The target is nucleoside 2-deoxyribosyltransferase from Alphaproteobacteria.

Target sequence: MKNRPTIYFAAPLFNDRERAFNTKVAHELERYAEVFLPQRDGELLSELIQNGMTASLAERRIFRADALAMRNSDLLVAILDGAHIDEAVAFEIGFACGLNCCCVGLQTDTRRALPSGNNPMIGQSLHRIFPELEALYDWVTCWSAEWFATNLRSTA

Starting minibinder sequence: SSRREEIDALAERLMTMPVDTQRRFQQAMARRAEDSAAGEDDDDGGRFSRADLIRLAKRLLEHLMQ

Computed backbone of the complex, before any changes:
Amino acid sequence: MKNRPTIYFAAPLFNDRERAFNTKVAHELERYAEVFLPQRDGELLSELIQNGMTASLAERRIFRADALAMRNSDLLVAILDGAHIDEAVAFEIGFACGLNCCCVGLQTDTRRALPSGNNPMIGQSLHRIFPELEALYDWVTCWSAEWFATNLRSTA
Amino acid sequence: SSRREEIDALAERLMTMPVDTQRRFQQAMARRAEDSAAGEDDDDGGRFSRADLIRLAKRLLEHLMQ
């Protein structure tokens, strides 16, 4: 039985700026949740291959671990920033949504501020999209309190 | 349990967390209560009424001021 909600952090991680941003956000969310941050808590494909694993086996291992983490999560937080939404992030949103996991997004990138918004498969899979970090933090804070309330009543 | 008792139990649990975390809860709940009064719509599907948020925020603030 867990004492804190679990969050899967879905974000691009291809450069130092992205990884540093992801770390900062995850640390803030960890005040009241267990956060699975793939760059930190997952395994890196290049390292598995460098240590002697075949690419096929390494890819399968990474997918299965990340899928399990999403299956065990109460919330998925997705970083939508970039010229395009990262394809792995889009997949993770769809996967988690199909598991009835609540999904929310952060979109601060003004390059994609279109009147029609995002692709409807992505937009409709997300419960909320926040335009800035403070809004995301406020929402997750209140969401976690609701989680505690629900789990307090179940243990009373 | 009455709703008030449930909210009070939640507040007591939140009070066991680090002070910085308690401040975050207090500020977020107070801000959402203010937004709720202005907008009136519950589009996010949250389970806390405006009264719940005010009570939680007040309880946390009083505890933090001790």

All structures and effects on binding here are computed, not measured, and reflect how a structure prediction model judges the interface.

What does M17→L do to a binder loop residue that rests against target F148? The predicted loss is large, and the starting design remains the running best. No reliable bound structure emerges, but leucine may lack the reach of methionine's longer, flexible chain.

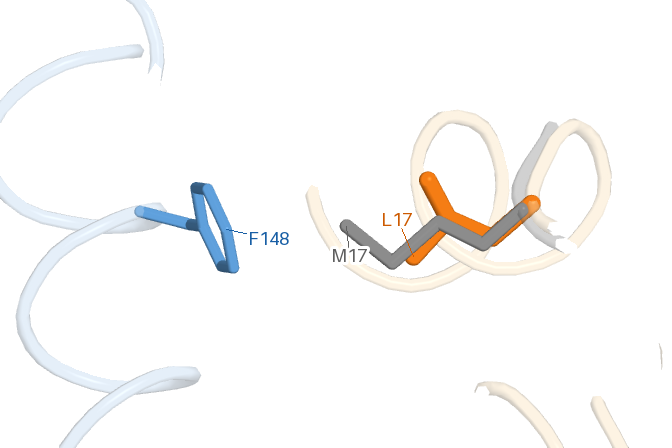
M17→L overlaid on the earlier pose near target F148, with the old side chain gray, the new one orange and the target blue. Only one of the repeated predictions is pictured each time, with dashes for its possible hydrogen bonds; the text goes by what most predictions agree on, which may be fewer bonds.

How does F25→M fare in the binder's second helix, where the ring meets target Y32, T141 and A145? It underperforms badly in silico. The binder's placement becomes uncertain, perhaps because a slender methionine cannot fill the space of a broad ring.

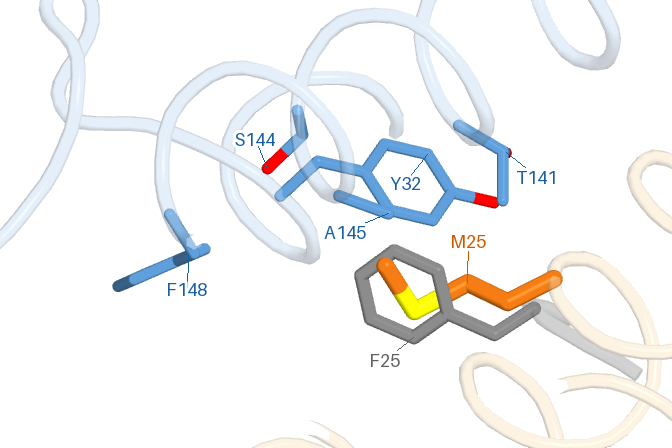
F25→M beside target Y32, T141 and A145.

What about R32→M, at a second-helix arginine that touches target C142 and forms a salt bridge with target E146? This mutation is predicted to be strongly deleterious, and the complex cannot be modelled with confidence. Methionine keeps a long chain but drops the positive charge, which probably suits this acidic neighborhood.

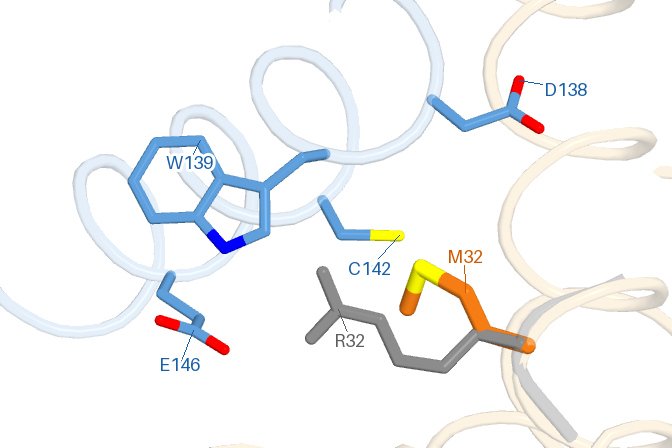
R32→M overlaid on the earlier pose near target D138, C142 and E146.

What happens when M17→A is paired with R24→D? Binder M17 touches target F148, while R24, on the second helix, pairs with the target's E28, E134 and D138 and lies against its Y32 and Y137. The result is a large predicted loss, without a trustworthy pose. Alanine offers little packing surface and aspartate would face like charges, so either could be responsible.

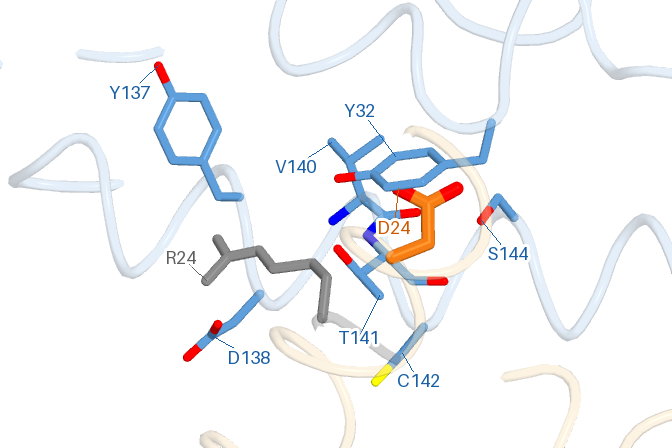
R24→D overlaid on the earlier pose near target Y32, Y137 and D138.

How does M17→V affect the loop's contact with target F148? The variant falls far below the running best in silico. Its bound arrangement is unresolved, though a short, branched valine plausibly struggles to reach the target ring.

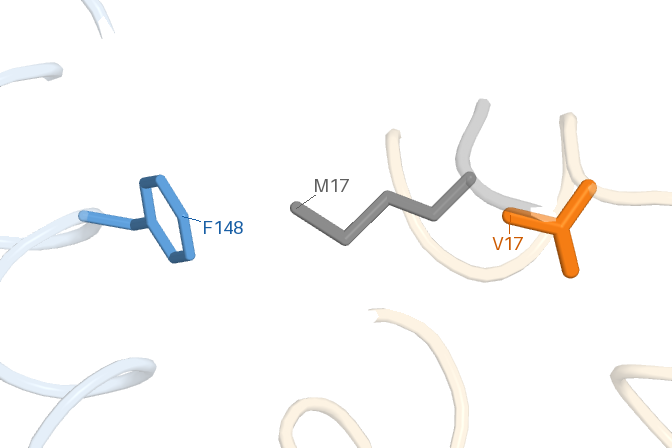
M17→V overlaid on the earlier pose near target F148.

What comes of combining F25→M with R47→I? Binder F25 sits against target Y32, T141 and A145, and loop residue R47 makes a backbone hydrogen bond to target E146. The pair underperforms in silico and is set aside. Binder I47 keeps that bond and adds packing on target E146, but M25 loses target A145. Elsewhere, binder F48 gains target A149, and binder R13 loses its hydrogen bond to the backbone of target N3. The loss is milder than with F25→M alone, suggesting that isoleucine partly compensates.

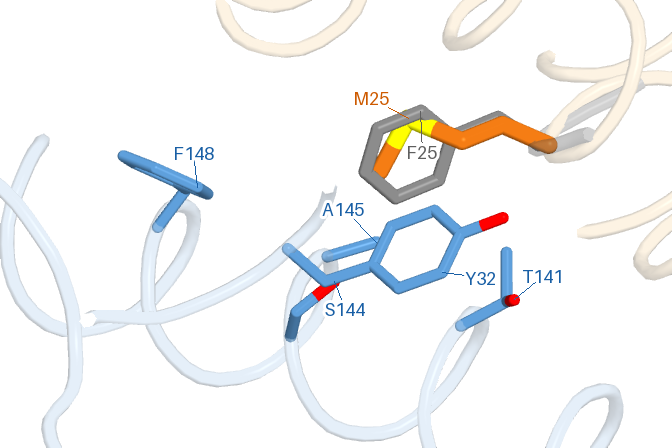
F25→M in the double variant, beside target Y32, T141 and A145.

What if the binder takes two loop mutations, D43→H and F48→N? D43 only grazes target H127, whereas F48 lies against target A145 and E146. A large loss is predicted, with no dependable model of the complex. Replacing the ring with a small polar group seems the likelier cause, although the mutations are not tested separately.

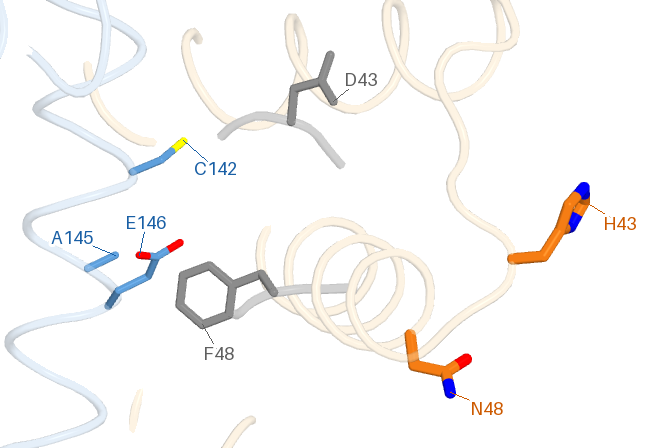
F48→N and D43→H overlaid on the earlier pose, with target C142, A145 and E146.

What does M17→F do opposite target F148, the methionine's packing partner? It outperforms the starting design in silico and becomes the running best. Binder F17 keeps the same partner, so the benefit may come from a broader, more rigid surface against the target's aromatic ring, something leucine, valine and alanine cannot offer.

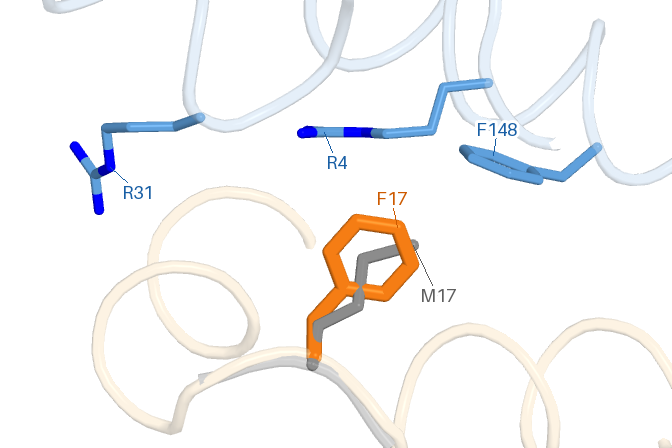
M17→F with target R4, R31 and F148.

How do R24→Y and F25→G fare together? In the running best, binder R24 pairs with the target's E134 and D138 and touches its Y32 and Y137, while binder F25 covers target Y32, T141 and A145. The combination is predicted to be highly deleterious, and the binder cannot be placed reliably. It removes both a charge and a packing ring, and glycine may also loosen the helix.

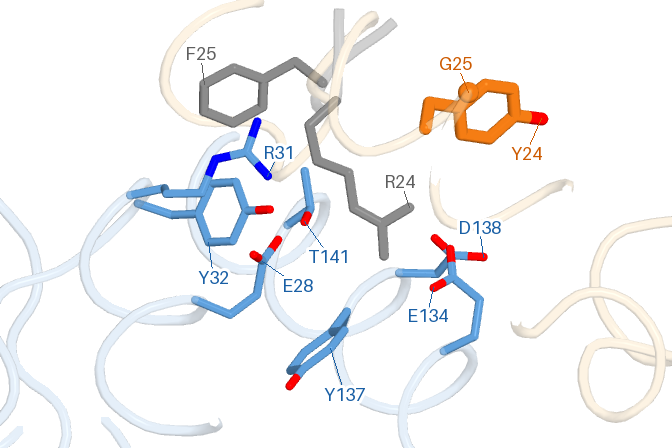
R24→Y and F25→G overlaid on the earlier pose near target Y32, E134, D138 and T141.

What does R47→I do alone, at the loop position whose backbone bonds to target E146? It brings a predicted gain and joins F17 in the running best. The hydrogen bond survives, as it needs no particular side chain, and isoleucine also nestles against target E146. That extra packing is the likely benefit.

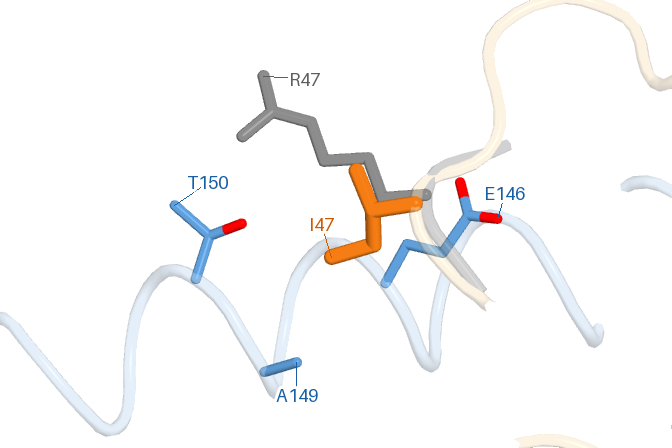
R47→I beside target E146, A149 and T150.

What follows from D20→E and R24→K in the second helix? Binder D20 brushes target R31, and binder R24 now pairs with the target's E28, E134 and D138 while touching its Y137 and T141. The variant is predicted to be about neutral, so the running best stands. Binder E20 forms a salt bridge with target R31. Binder K24 lies against target R31 and Y32 but keeps only target E28 as an acidic partner. Other contacts shift too, and the gains and losses may simply cancel.

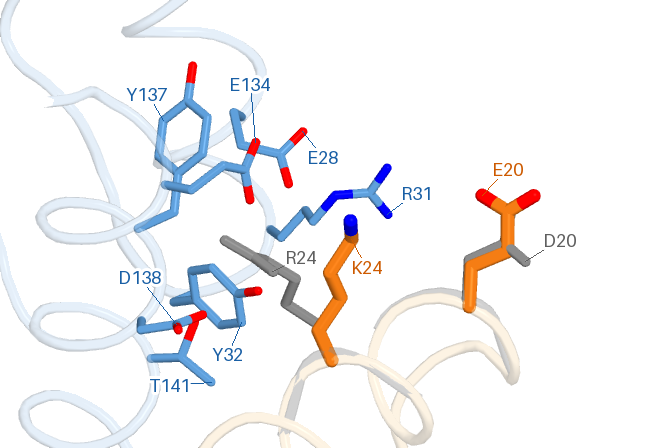
R24→K and D20→E with target E28, R31, Y32, E134 and D138.

How does the binder respond to A28→K with D44→L? Its helical A28 fits against target D138 and T141. Its loop residue D44 has a salt bridge to target R128, a hydrogen bond to target W139 and a backbone hydrogen bond to target H127. The variant underperforms by a wide margin in silico. Binder K28 adds salt bridges to target E134 and D138, but binder R31 loses its own to D138, and L44 makes no lasting contact. The detached loop residue may be the greater cost, though competition between the positive side chains could contribute.

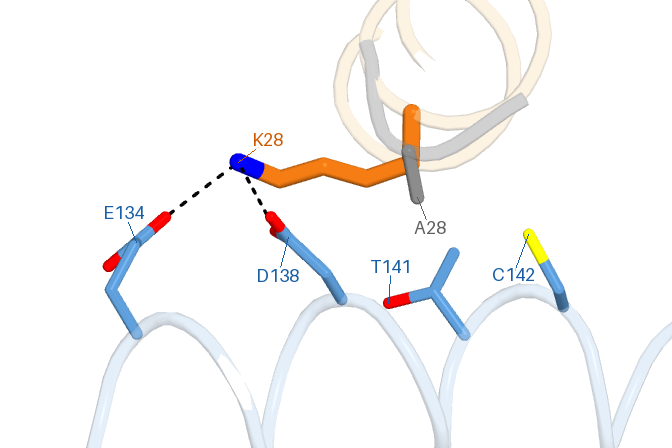
A28→K with target E134, D138, T141 and C142.

What is the effect of F17→E, where the binder's ring now contacts target Y32 and F148? The predicted loss is large, and no convincing pose remains. A carboxylate is costly to strip of water and is probably a poor partner for these aromatic side chains.

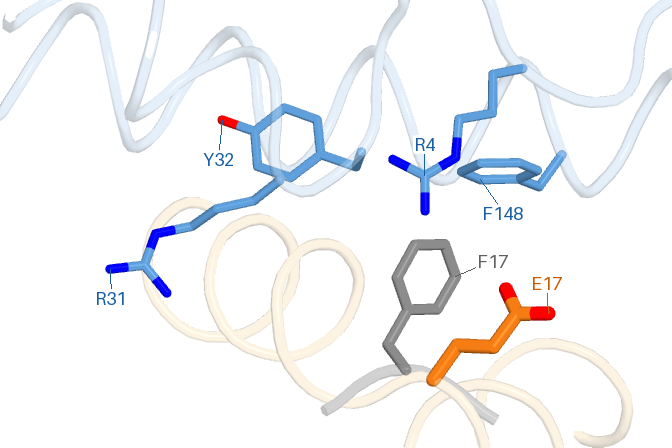
F17→E overlaid on the earlier pose near target Y32 and F148.

How does R32→L turn out, with the binder's arginine currently leaning on target C142? It is predicted to be strongly deleterious. Leucine touches target D138 and C142, but contacts rearrange elsewhere. Despite some new packing, binder I47 loses its backbone bond to target E146, binder F17 leaves target Y32, and binder L10 leaves target L152. Taken with R32→M, this suggests that nonpolar bulk cannot replace arginine here.

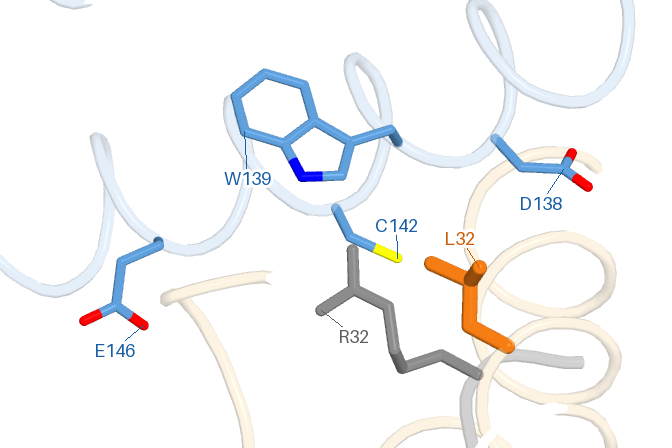
R32→L beside target D138, W139, C142 and E146.

What about R24→L with A28→G? Binder R24 engages the target's acidic E28, E134 and D138 as well as its Y137 and T141, and binder A28 abuts target D138 and T141. A large predicted loss follows, leaving the binding geometry in doubt. Leucine cannot form salt bridges, and glycine gives up packing and helix stability, so both may contribute.

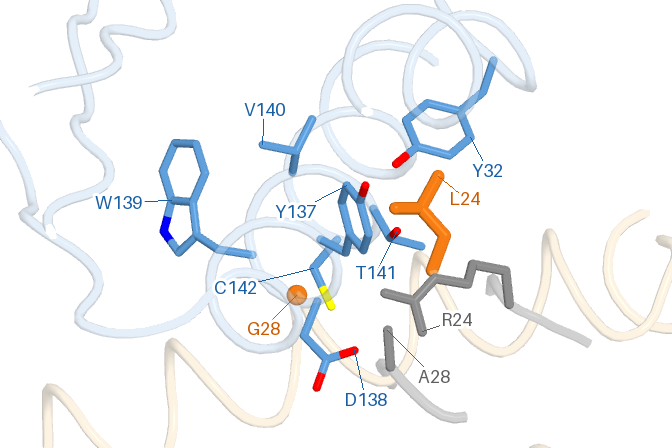
R24→L and A28→G overlaid on the earlier pose near target Y137, D138 and T141.

What does G45→A do at a binder loop position with no persistent target contact? It performs about the same in silico and is not carried forward. The added methyl group only skims target E146, probably too lightly to matter.

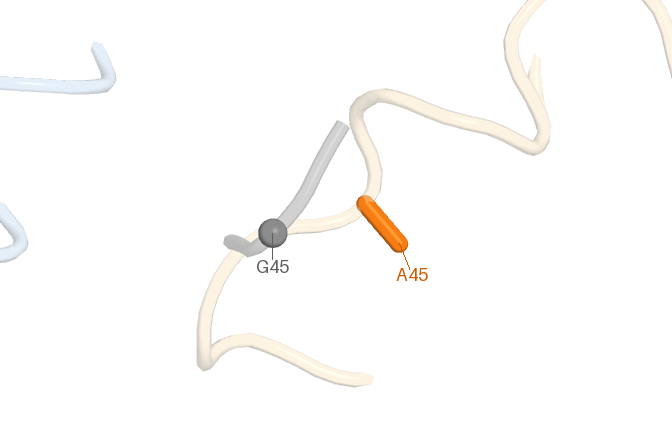
G45→A with the old binder overlaid on the new pose, and no target residue near enough to draw.

How do M29→F and S36→M fare in the second helix? Binder M29 makes only glancing contact with target C142 and A145, and S36 has no regular partner on the target. The pair is predicted to be beneficial, and both enter the running best. Binder F29 now packs against target C142 and A145, while M36 still has no steady contact. This points toward the ring filling a gap, but no variant isolates its contribution.

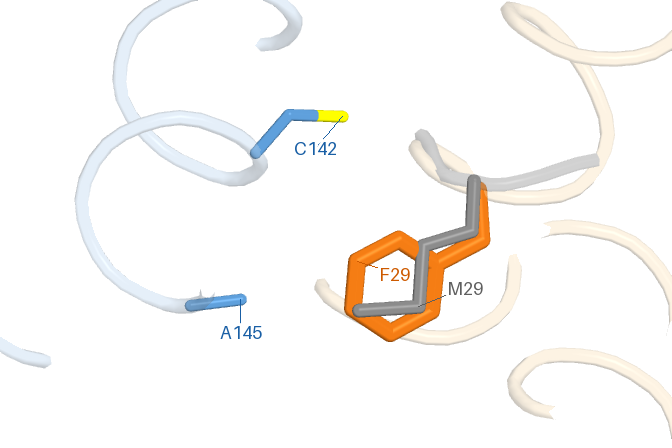
M29→F beside target C142 and A145.

What happens with L10→I in the binder's first helix, where leucine meets target F148, A149 and L152? The variant underperforms in silico, so leucine stays. Isoleucine retains target A149 and L152 but loses F148. The two side chains are the same size, so branching closer to the backbone probably spoils the fit.

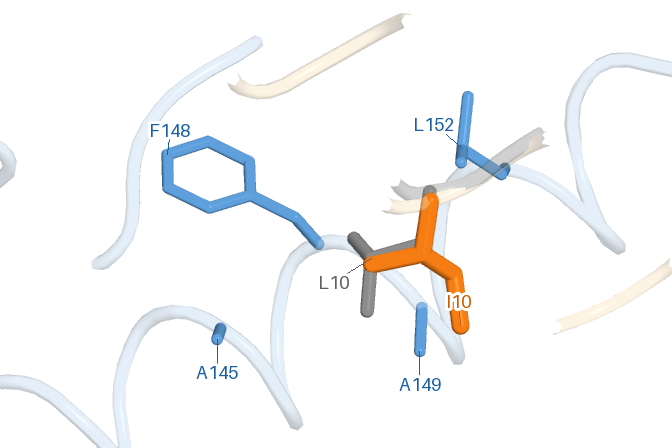
L10→I with target F148, A149 and L152.

What does A9→M do next door, where the binder's alanine scarcely reaches target L152? The prediction is essentially unchanged, and the running best is kept. Methionine also just grazes that residue, suggesting that added length finds little to grip here.

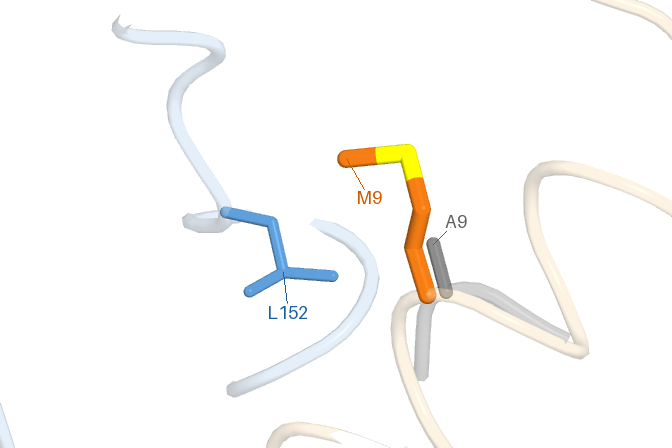
A9→M beside target L152.

The best design overall carries M17→F, M29→F, S36→M and R47→I, and it far outperforms the starting design in silico.

Final sequence: SSRREEIDALAERLMTFPVDTQRRFQQAFARRAEDMAAGEDDDDGGIFSRADLIRLAKRLLEHLMQ

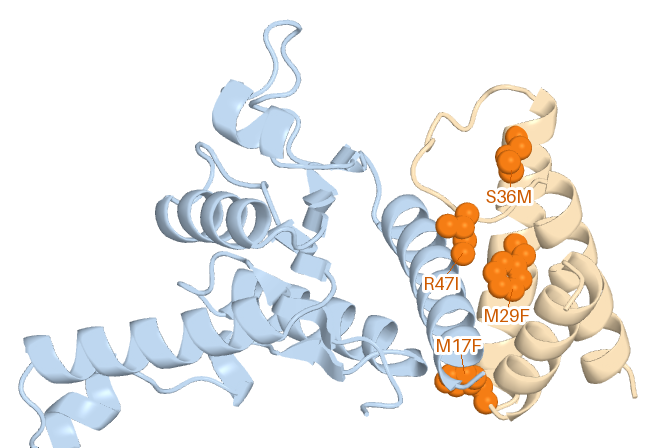
The final complex, with the target pale blue, the binder pale orange and the side chains that differ from the start as orange spheres.

Against this target, the predictions favor a broad aromatic packing surface. Binder F17 meets target Y32 and F148, binder F25 covers target Y32, T141 and A145, and binder F29 and F48 gather around target A145, though the evidence for those last two comes from paired mutations. Leucine is preferred to isoleucine at binder position 10, facing target F148, A149 and L152. At binder position 47, isoleucine adds packing on target E146 while preserving the backbone hydrogen bond.

Beside that surface, the predictions favor positive charge. Binder R24 and R31 serve the acidic patch of target E28, E134 and D138, with lysine tolerated at position 24 when accompanied by D20→E. Binder position 32 prefers arginine to methionine or leucine, even though its salt bridge comes and goes. A polar loop near target H127 and W139 also seems worth keeping, with binder D43 supplying those hydrogen bonds in the final design.

The predictions disfavor smaller aliphatic or acidic side chains at binder position 17 and removal of the ring at 25. Less directly, the paired mutations argue against losing the positive charge at 24, putting glycine in the second helix or making position 44 nonpolar. Extra bulk at the binder's fringe positions 9 and 45 brings no predicted gain.